Designing a minibinder against the putative HAD-hydrolase YfnB

The target was YfnB, a putative HAD-hydrolase from Spirochaetia; the sequence used may represent one domain of it.

Target sequence: MYRYLFFDADGTLFDFEQAEHQAFHLMAQQMGIAAEEEHFLQYKACNASCWKEFERGTLTLDSLKTKRFERFSAETNLPLDPVFASQSYQHHLAAQGILFDHSLPVLSTLVSRGYTLFIATNGIADVQWGRLKKSGITHFFQDIFISEELGCQKPDTRYFTAMLERSQLKEKKQHCLMIGDSPASDIQGAVDSGIDSLWYNPHNQALPSPLKATYTVHRLEEILNLLTKPV

Starting binder, a helical design of 86 residues: PSREERRELRAELRRAIRELFAVAIERAERAGRDLTPEDKAVLKVWFAIMREYLLLEEYMELYNFIMRGWRRVQRALKRKRAAEAS

This is the structural model for those sequences.
């Protein structure tokens, strides 16, 4: 019995892997690096390690932006300026508003049914705003919540509290649904915050015990069978 | 400083970095060895100075010069290692 839908962006509405690959390719061209798959995979590994440190609190988000390119430069022995590489990569990534095929039909249908939609995303503000604007879907959403702008991120309940306060929905949690693909951020954060959750599980993975989602779908379009009338 | 004076200082900075980097590149290429840790540390300092003082197109022009020199060193190093392995 829902009216207010909070969508994760990356991995749910946006094909972030394709966006990342394209942004890395464009950065590599600008920096005079061969845009080989090996280099992209090395970058992804450096990026993943930096995000783990950020999640542990041993690296700030501002430091993460350049640290991943410092590590990439060291691992590949490329003479990169990590600050400039970071600026180049983020500039190009901000232009990659690549949606999954399901995104427009699902969002369009839900709005036509009278649902109120929001974005709830972890990410770098300038990048996420650029991608949202480039994608052409910004107009579907009443508000957009980006972790860097809030100063906290999913699954931290402070993120969800701030989001509900700004949208004036703290007293209407029973009518809110968090929709996302990440158990560790989207589902965990919703459960910890007393909000129903819908897990988009396109790869048929197991949900880590003891975490439970209120609903699970394997194709995002399936939510249209559940979300037929807002209350 | 005037706009003209700033332009001249940027030109001097670019020439100085080119000259110093060219010396390091020629030495490494001739010896068939990689840039030293000291050369790489100096390069980091130069990147910071370039970002602070140069216009974007001036930065990119100098960066591309540096990258071309680095590729020359890597090719020379690769050839020497191949010759020693045979």
């Amino acid at each position: 019995m829902y009216r207010y839908l909070f969508f994760d962006a990356d991995g749910t509405l946006f094909d972030f892997e394709q966006a990342e690959h394209q942004a890395f390719h464009l950065m590599a061209q600008q920096m005079g690096i061969a845009a080989e798959e090996e280099h992209f995979l090395q970058y992804k590994a450096c990026n993943a390690s930096c995000w783990k440190e950020f999640e542990r609190g041993t690296l700030t988000l501002d430091s993460l932006k350049t640290k991943r390119f410092e590590r990439f430069s060291a691992e590949t022995n490329l003479p990169l300026d990590p600050v400039f590489a970071s600026q180049s990569y983020q500039h190009h990534l901000a232009a990659q508003g690549i949606l999954f095929d399901h995104s427009l039909p699902v969002l369009s249908t839900l709005v036509s049914r009278g649902y109120t939609l929001f974005i709830a995303t972890n990410g770098i503000a300038d990048v996420q705003w650029g991608r949202l604007k480039k994608s052409g879907i910004t107009h579907f959403f009443q508000d957009i919540f980006i972790s860097e702008e809030l100063g906290c991120q999913k699954p931290d309940t402070r993120y969800f509290t701030a989001m509900l306060e700004r949208s004036q929905l703290k007293e209407k949690k029973q009518h809110c649904l968090m929709i996302g693909d990440s158990p560790a951020s989207d589902i965990q954060g919703a459960v910890d915050s007393g909000i129903d959750s819908l897990w988009y599980n396109p790869h048929n993975q197991a949900l880590p015990s003891p975490l439970k989602a209120t609903y699970t779908v394997h194709r995002l379009e399936e939510i249209l069978n559940l979300l037929t009338k807002p209350v | 400083p005037s706009r003209e004076e700033r332009r001249e200082l940027r030109a001097e900075l670019r020439r100085a970095i080119r000259e110093l980097f060219a010396v390091a590149i020629e030495r490494a290429e001739r010896a068939g060895r990689d840039l030293t840790p000291e050369d790489k540390a100096v390069l980091k300092v130069w990147f910071a100075i370039m970002r602070e003082y140069l216009l974007l197109e001036e930065y990119m022009e100098l960066y591309n010069f540096i990258m071309r020199g680095w590729r020359r060193v890597q090719r020379a190093l690769k050839r020497k290692r191949a010759a020693e392995a045979s």

The site comprised target residues Gln30 to Gly32, Ser73, Ala74, a loop from Asn77 to Asp81, and the helical residues Val83 and Phe84. The binder faced it with its second and third helices and the loop preceding the second. All structures and changes in binding were computed, not measured. Each round placed substitutions in the best design so far and was judged against it.

1. K40M and R51V changed the binder's second helix, where Lys40 had hydrogen-bonded to target Asn77, and Arg51 had lain against target Asp81 and Val83, forming a salt bridge with the aspartate. Given these substitutions, the variant was expected to fall far short of the starting design in binding. It could not be reliably placed on the target. Losing either polar interaction might have been responsible.

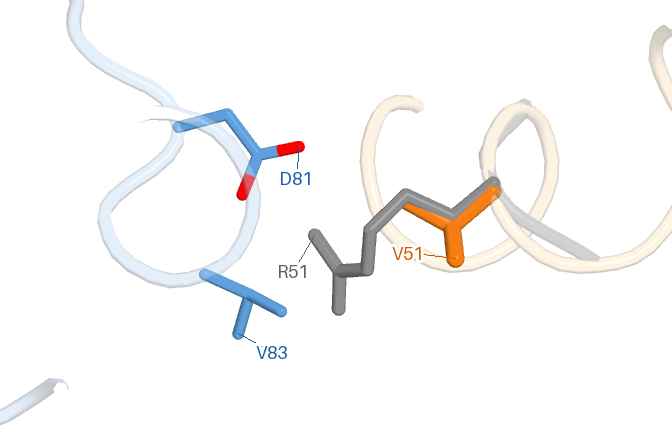
R51V near target Asp81 and Val83, with the variant laid onto the earlier design's pose, the old side chain in gray, the new in orange and target residues in blue. Each close-up shows one of several predicted models, with close polar atoms joined by dashes; a bond that most other predictions lack is treated as absent in the text.

2. L43I and Q74V replaced binder residues that only grazed the target, Leu43 at Pro79 and Gln74 at Asn77. As a result, predicted affinity decreased. The binding position became uncertain, which such faint contacts hardly explained. Both new side chains branch at the beta carbon and may have suited their helices less well.

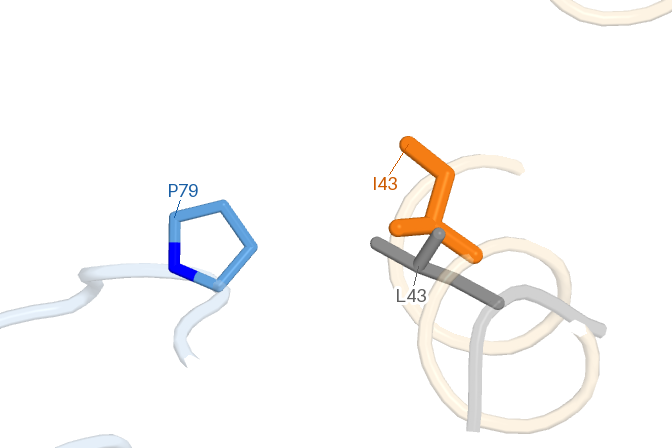
L43I beside target Pro79.

3. D34S shortened a binder loop residue that had hydrogen-bonded to target Asn77. What it did was sharply reduce modelled binding. No dependable arrangement of the complex emerged. Serine can hydrogen-bond too, so aspartate's reach or charge probably mattered.

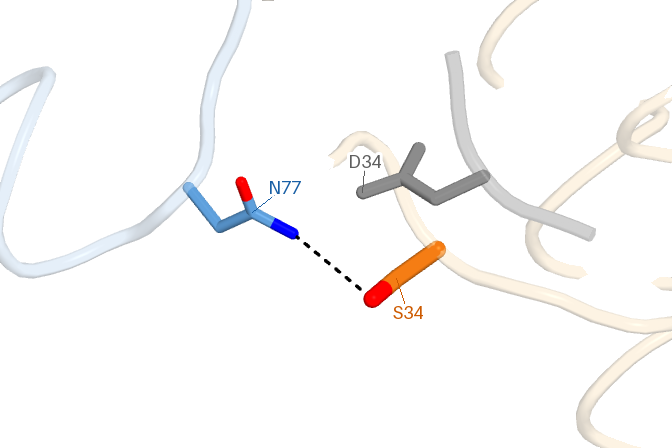
D34S beside target Asn77.

4. R51H and L56A altered the binder's salt bridge to target Asp81 and its leucine contact with target Phe84. The predicted affinity was far lower, and the model could not settle on a position. Histidine is shorter than arginine and mostly neutral, while alanine offers little to an aromatic ring, so either could have contributed.

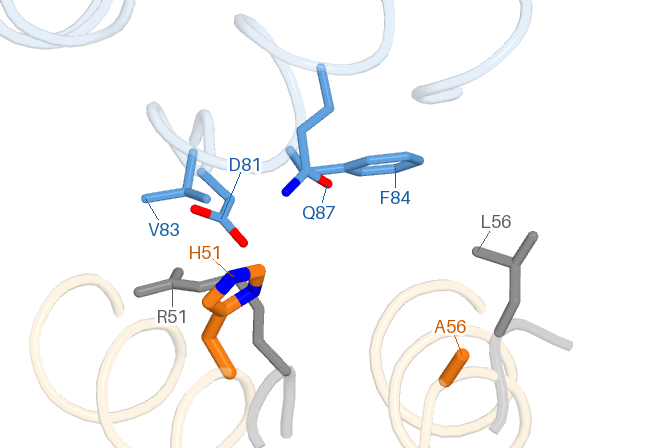
R51H and L56A with target Asp81, Val83, Phe84 and Gln87.

5. F47I and Y63F changed two binder aromatics. Phe47 had covered target Pro79, Leu80 and Asp81; Tyr63 had rested on target Met31 and hydrogen-bonded to its backbone. Introducing the pair greatly decreased predicted affinity. The docking was unresolved. A flat ring and a hydroxyl had disappeared together, and their effects could not be separated.

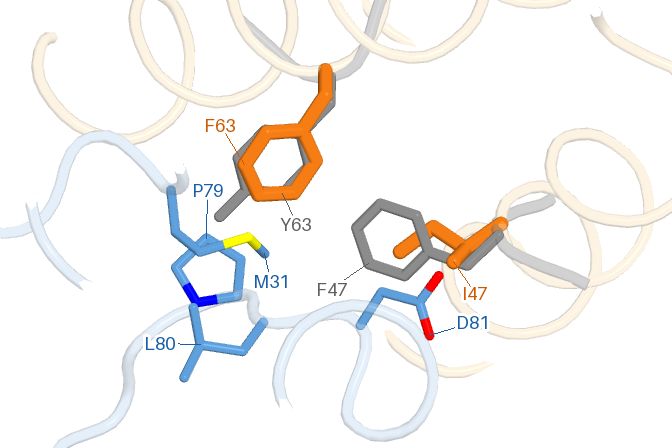
Y63F and F47I with target Met31, Pro79, Leu80 and Asp81, laid onto the earlier design's pose.

6. D34N put an amide in place of the binder carboxylate that hydrogen-bonded to target Asn77. The variant was expected to fall short of the best design so far. Its placement was again doubtful, although the setback was smaller than with serine. This suggested that aspartate's size and charge both counted.

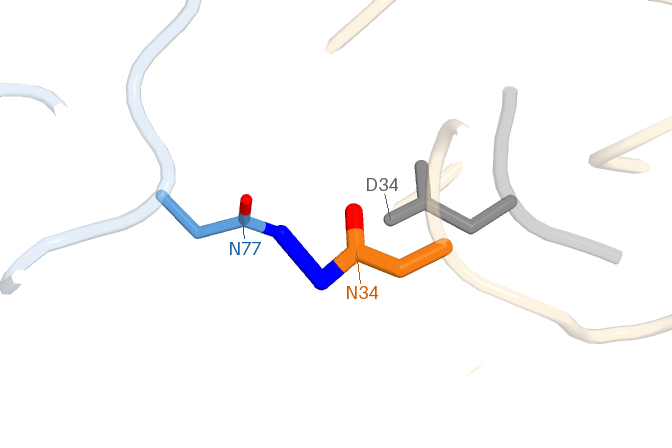
D34N beside target Asn77.

7. L43S and R71P replaced binder Leu43, which brushed target Pro79, and Arg71, which hydrogen-bonded to the backbone of target Gly32. As a result, computed affinity dropped steeply, with no trustworthy bound structure. Proline could have disrupted the third helix, and serine could have weakened hydrophobic packing.

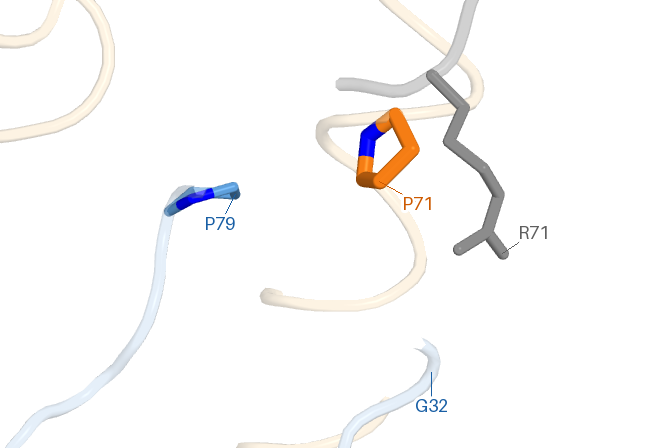
R71P with target Gly32 and Pro79, laid onto the earlier design's pose.

8. F21E changed a first-helix binder residue with no lasting target contact, and K40R lengthened the side chain that hydrogen-bonded to target Asn77. What the pair did was boost predicted binding, and both were carried forward. Glu21 remained clear of the target and Arg40 only skimmed Asn77, so the contacts did not explain the gain.

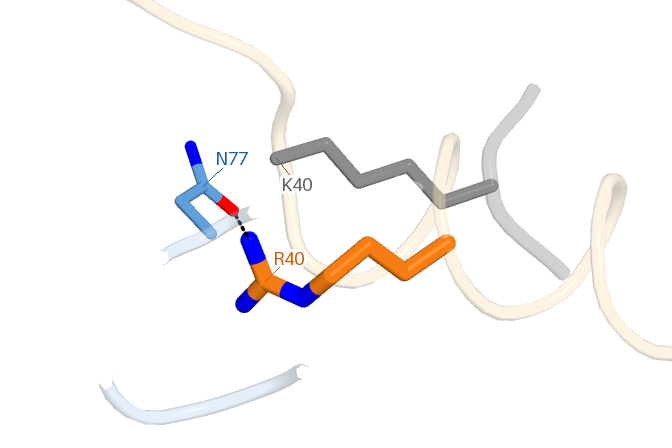
K40R beside target Asn77.

9. Y59K and M67F changed the binder's third helix. Tyr59 had hydrogen-bonded to target Asp81 and leaned on Phe84, while Met67 had touched target Pro79. The affinity forecast was down by a wide margin, and the complex was poorly defined. Lysine may have been a poor stand-in for the aromatic ring, or rigid phenylalanine may have crowded a space that flexible methionine fitted.

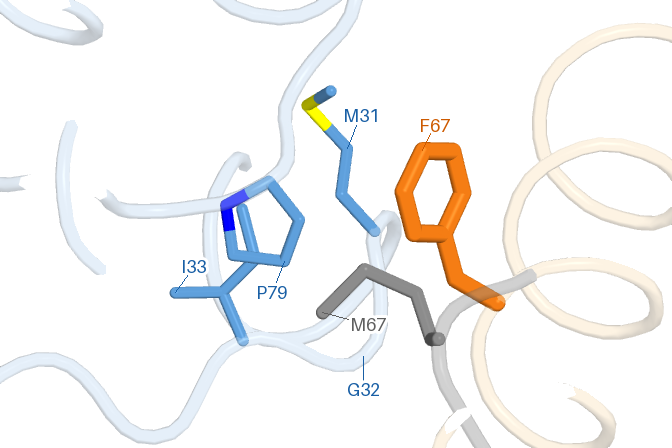
M67F with target Met31, Gly32, Ile33 and Pro79.

10. R40K restored lysine where binder Arg40 skimmed target Asn77, and R51S replaced the arginine paired with target Asp81. Introducing them greatly lowered predicted affinity and left the binder's position unclear. The starting design had docked with Lys40, making the lost salt bridge the likelier cause.

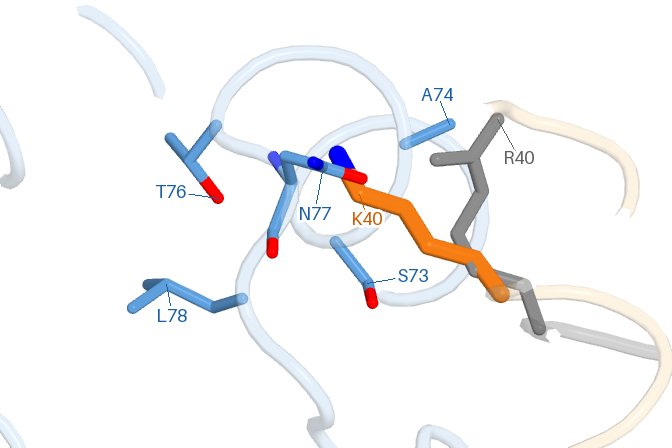
R40K with target Ser73, Ala74, Thr76, Asn77 and Leu78, laid onto the earlier design's pose.

11. Y59P alone replaced the binder tyrosine that reached target Asp81 and Phe84. Given this substitution, the variant was expected to bind far more weakly than the best design so far. No credible docking was found. Like lysine, proline lacked the ring and hydroxyl, and it probably distorted the helix as well.

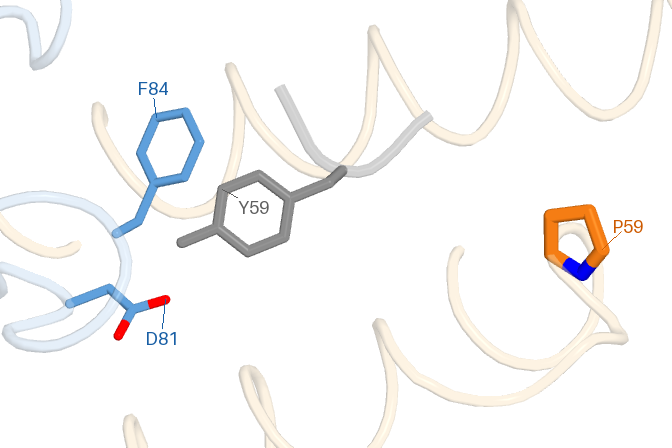
Y59P with target Asp81 and Phe84, laid onto the earlier design's pose.

12. L35T changed a binder loop residue that just reached target Asn77, and R71Q replaced the arginine bonded to the backbone of target Gly32. Predicted affinity roughly held, and neither was kept. Thr35 hydrogen-bonded to Asn77 and binder Trp70 gained a bond to that residue's backbone, while Gln71 made no steady contact. Gains and losses may have cancelled.

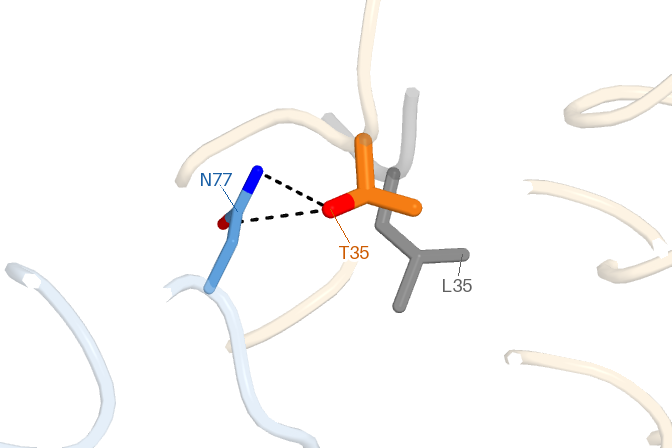
L35T beside target Asn77.

13. F47Y added a hydroxyl to the binder ring lying over target Pro79, Leu80 and Asp81. What it did was strengthen modelled binding, and it was carried forward. Tyr47 kept those contacts and added a hydrogen bond to the backbone of Pro79. Loops often leave backbone groups available, and the hydroxyl apparently satisfied one without sacrificing the ring's packing.

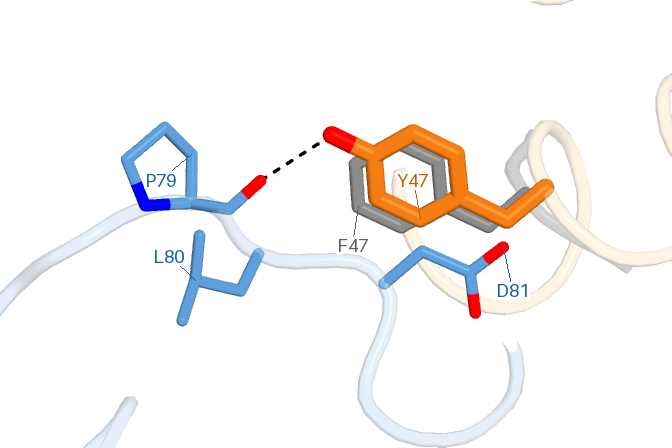
F47Y with target Pro79, Leu80 and Asp81.

14. A22G and W46I reduced two binder side chains, in the first and second helices, neither in steady contact with the target. The predicted affinity was up, and both were retained. The new residues also stayed off the target, but binder Ile66 now met target Pro79. A shift in the binder's internal packing might have been responsible, though neither substitution could be credited alone.

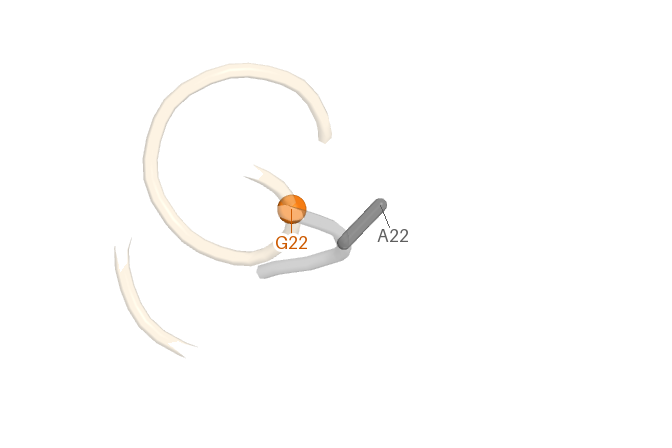
A22G, with no target residue close enough to be drawn.

15. L35P and R51L replaced binder Leu35, by now resting on target Pro79, and Arg51, the partner of target Asp81. Introducing them cut predicted affinity severely. The bound arrangement was uncertain. Leucine could offer target Val83 a hydrophobic surface but had no charge for Asp81, and proline may also have constrained the loop.

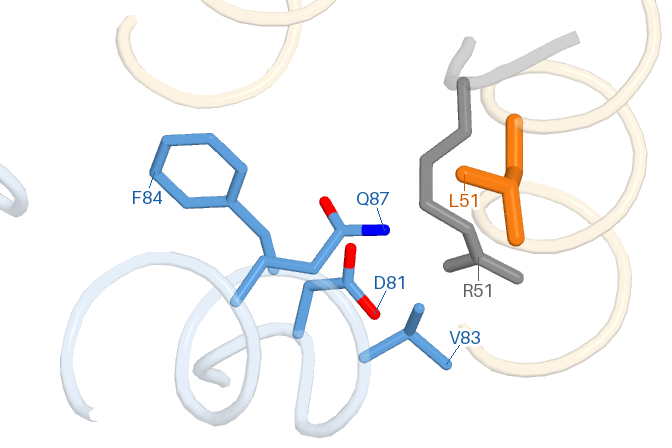
R51L with target Asp81, Val83, Phe84 and Gln87.

16. L35V and R71E altered the binder's leucine contact with target Pro79 and its bond to the backbone of target Gly32. The variant was expected to roughly equal the best design so far, and was not adopted. Val35 made a backbone hydrogen bond with target Asn77, while Glu71 had no steady partner and binder Asp34 left Asn77. Binder Pro37, Arg40 and Tyr63 gained contacts with target Ala74, Pro79 and Leu80, respectively. The interface seemed able to readjust without the Gly32 bond.

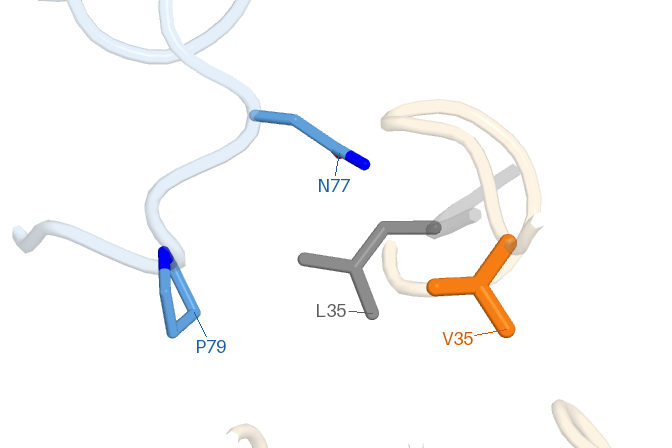
L35V with target Asn77 and Pro79.

17. R51T alone replaced the binder arginine that lay along target Val83 and paired with Asp81. As a result, computed affinity fell heavily, and no convincing complex formed in the model. This isolated the position and agreed with the earlier valine, histidine, serine and leucine variants: a long, positively charged side chain appeared necessary.

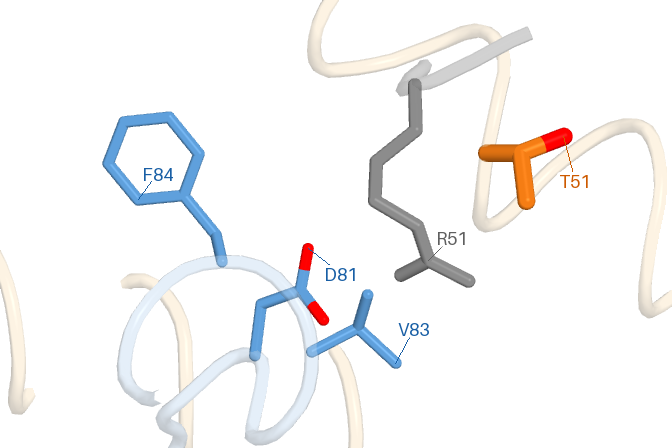
R51T with target Asp81, Val83 and Phe84, laid onto the earlier design's pose.

18. D34L and Y47R replaced binder Asp34, now resting against target Asn77, and Tyr47, which covered target Pro79 to Asp81 and bonded to the Pro79 backbone. What they did was drastically reduce predicted binding. The binder could not be positioned with confidence. Leucine removed the loop's carboxylate and arginine removed the ring, either plausibly costly.

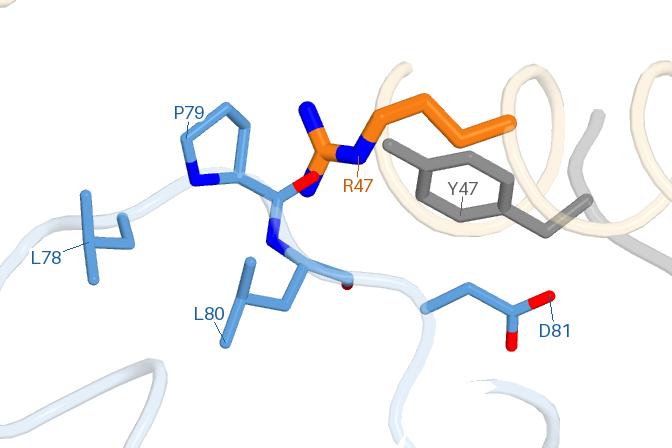
Y47R with target Leu78, Pro79, Leu80 and Asp81, laid onto the earlier design's pose.

The best design overall came from round 14 and carried F21E, A22G, K40R, W46I and F47Y. It was predicted to bind far better than the start, with a confidently modelled interface in which binder Arg40 hydrogen-bonded to target Ser73 and to the backbones of Ser73 and Leu78.

Final sequence: PSREERRELRAELRRAIRELEGVAIERAERAGRDLTPEDRAVLKVIYAIMREYLLLEEYMELYNFIMRGWRRVQRALKRKRAAEAS

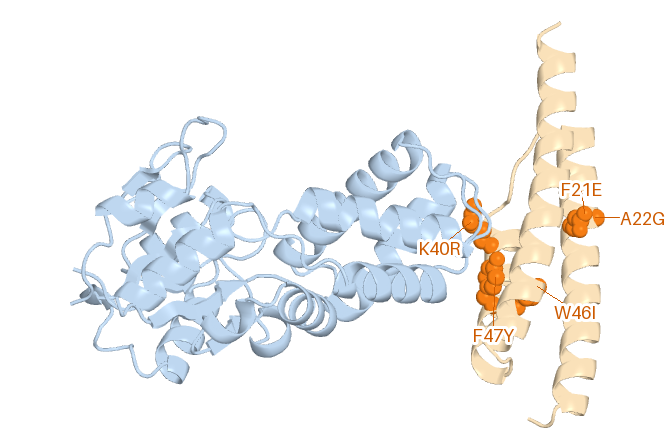
The final complex, with the target in pale blue, the binder in pale orange and side chains differing from the start as orange spheres.

For this target, the predictions favored a binder that covered the Asn77 to Asp81 loop with hydrophobic side chains and met its polar groups precisely. Target Asp81 was best served by the salt bridge from binder Arg51 and the hydroxyl of Tyr59. Target Pro79 suited tyrosine at binder position 47, supplying both a ring and a hydrogen bond, surrounded by Leu35, Leu43, Ile66, Met67 and Trp70. Aspartate was preferred at binder position 34, near target Asn77, perhaps partly for shaping its own loop. Binder Leu56, Tyr59 and Met60 covered target Phe84, Tyr63 held target Met31, and Arg40 reached target Ser73, although none except Tyr59 was changed in isolation.

The predictions argued against shortening or neutralizing binder Arg51, replacing Asp34, removing the rings at positions 47 and 59, and placing proline in the third helix. Positions 35 and 71 tolerated some paired changes, and residues away from the interface also offered room for predicted gains.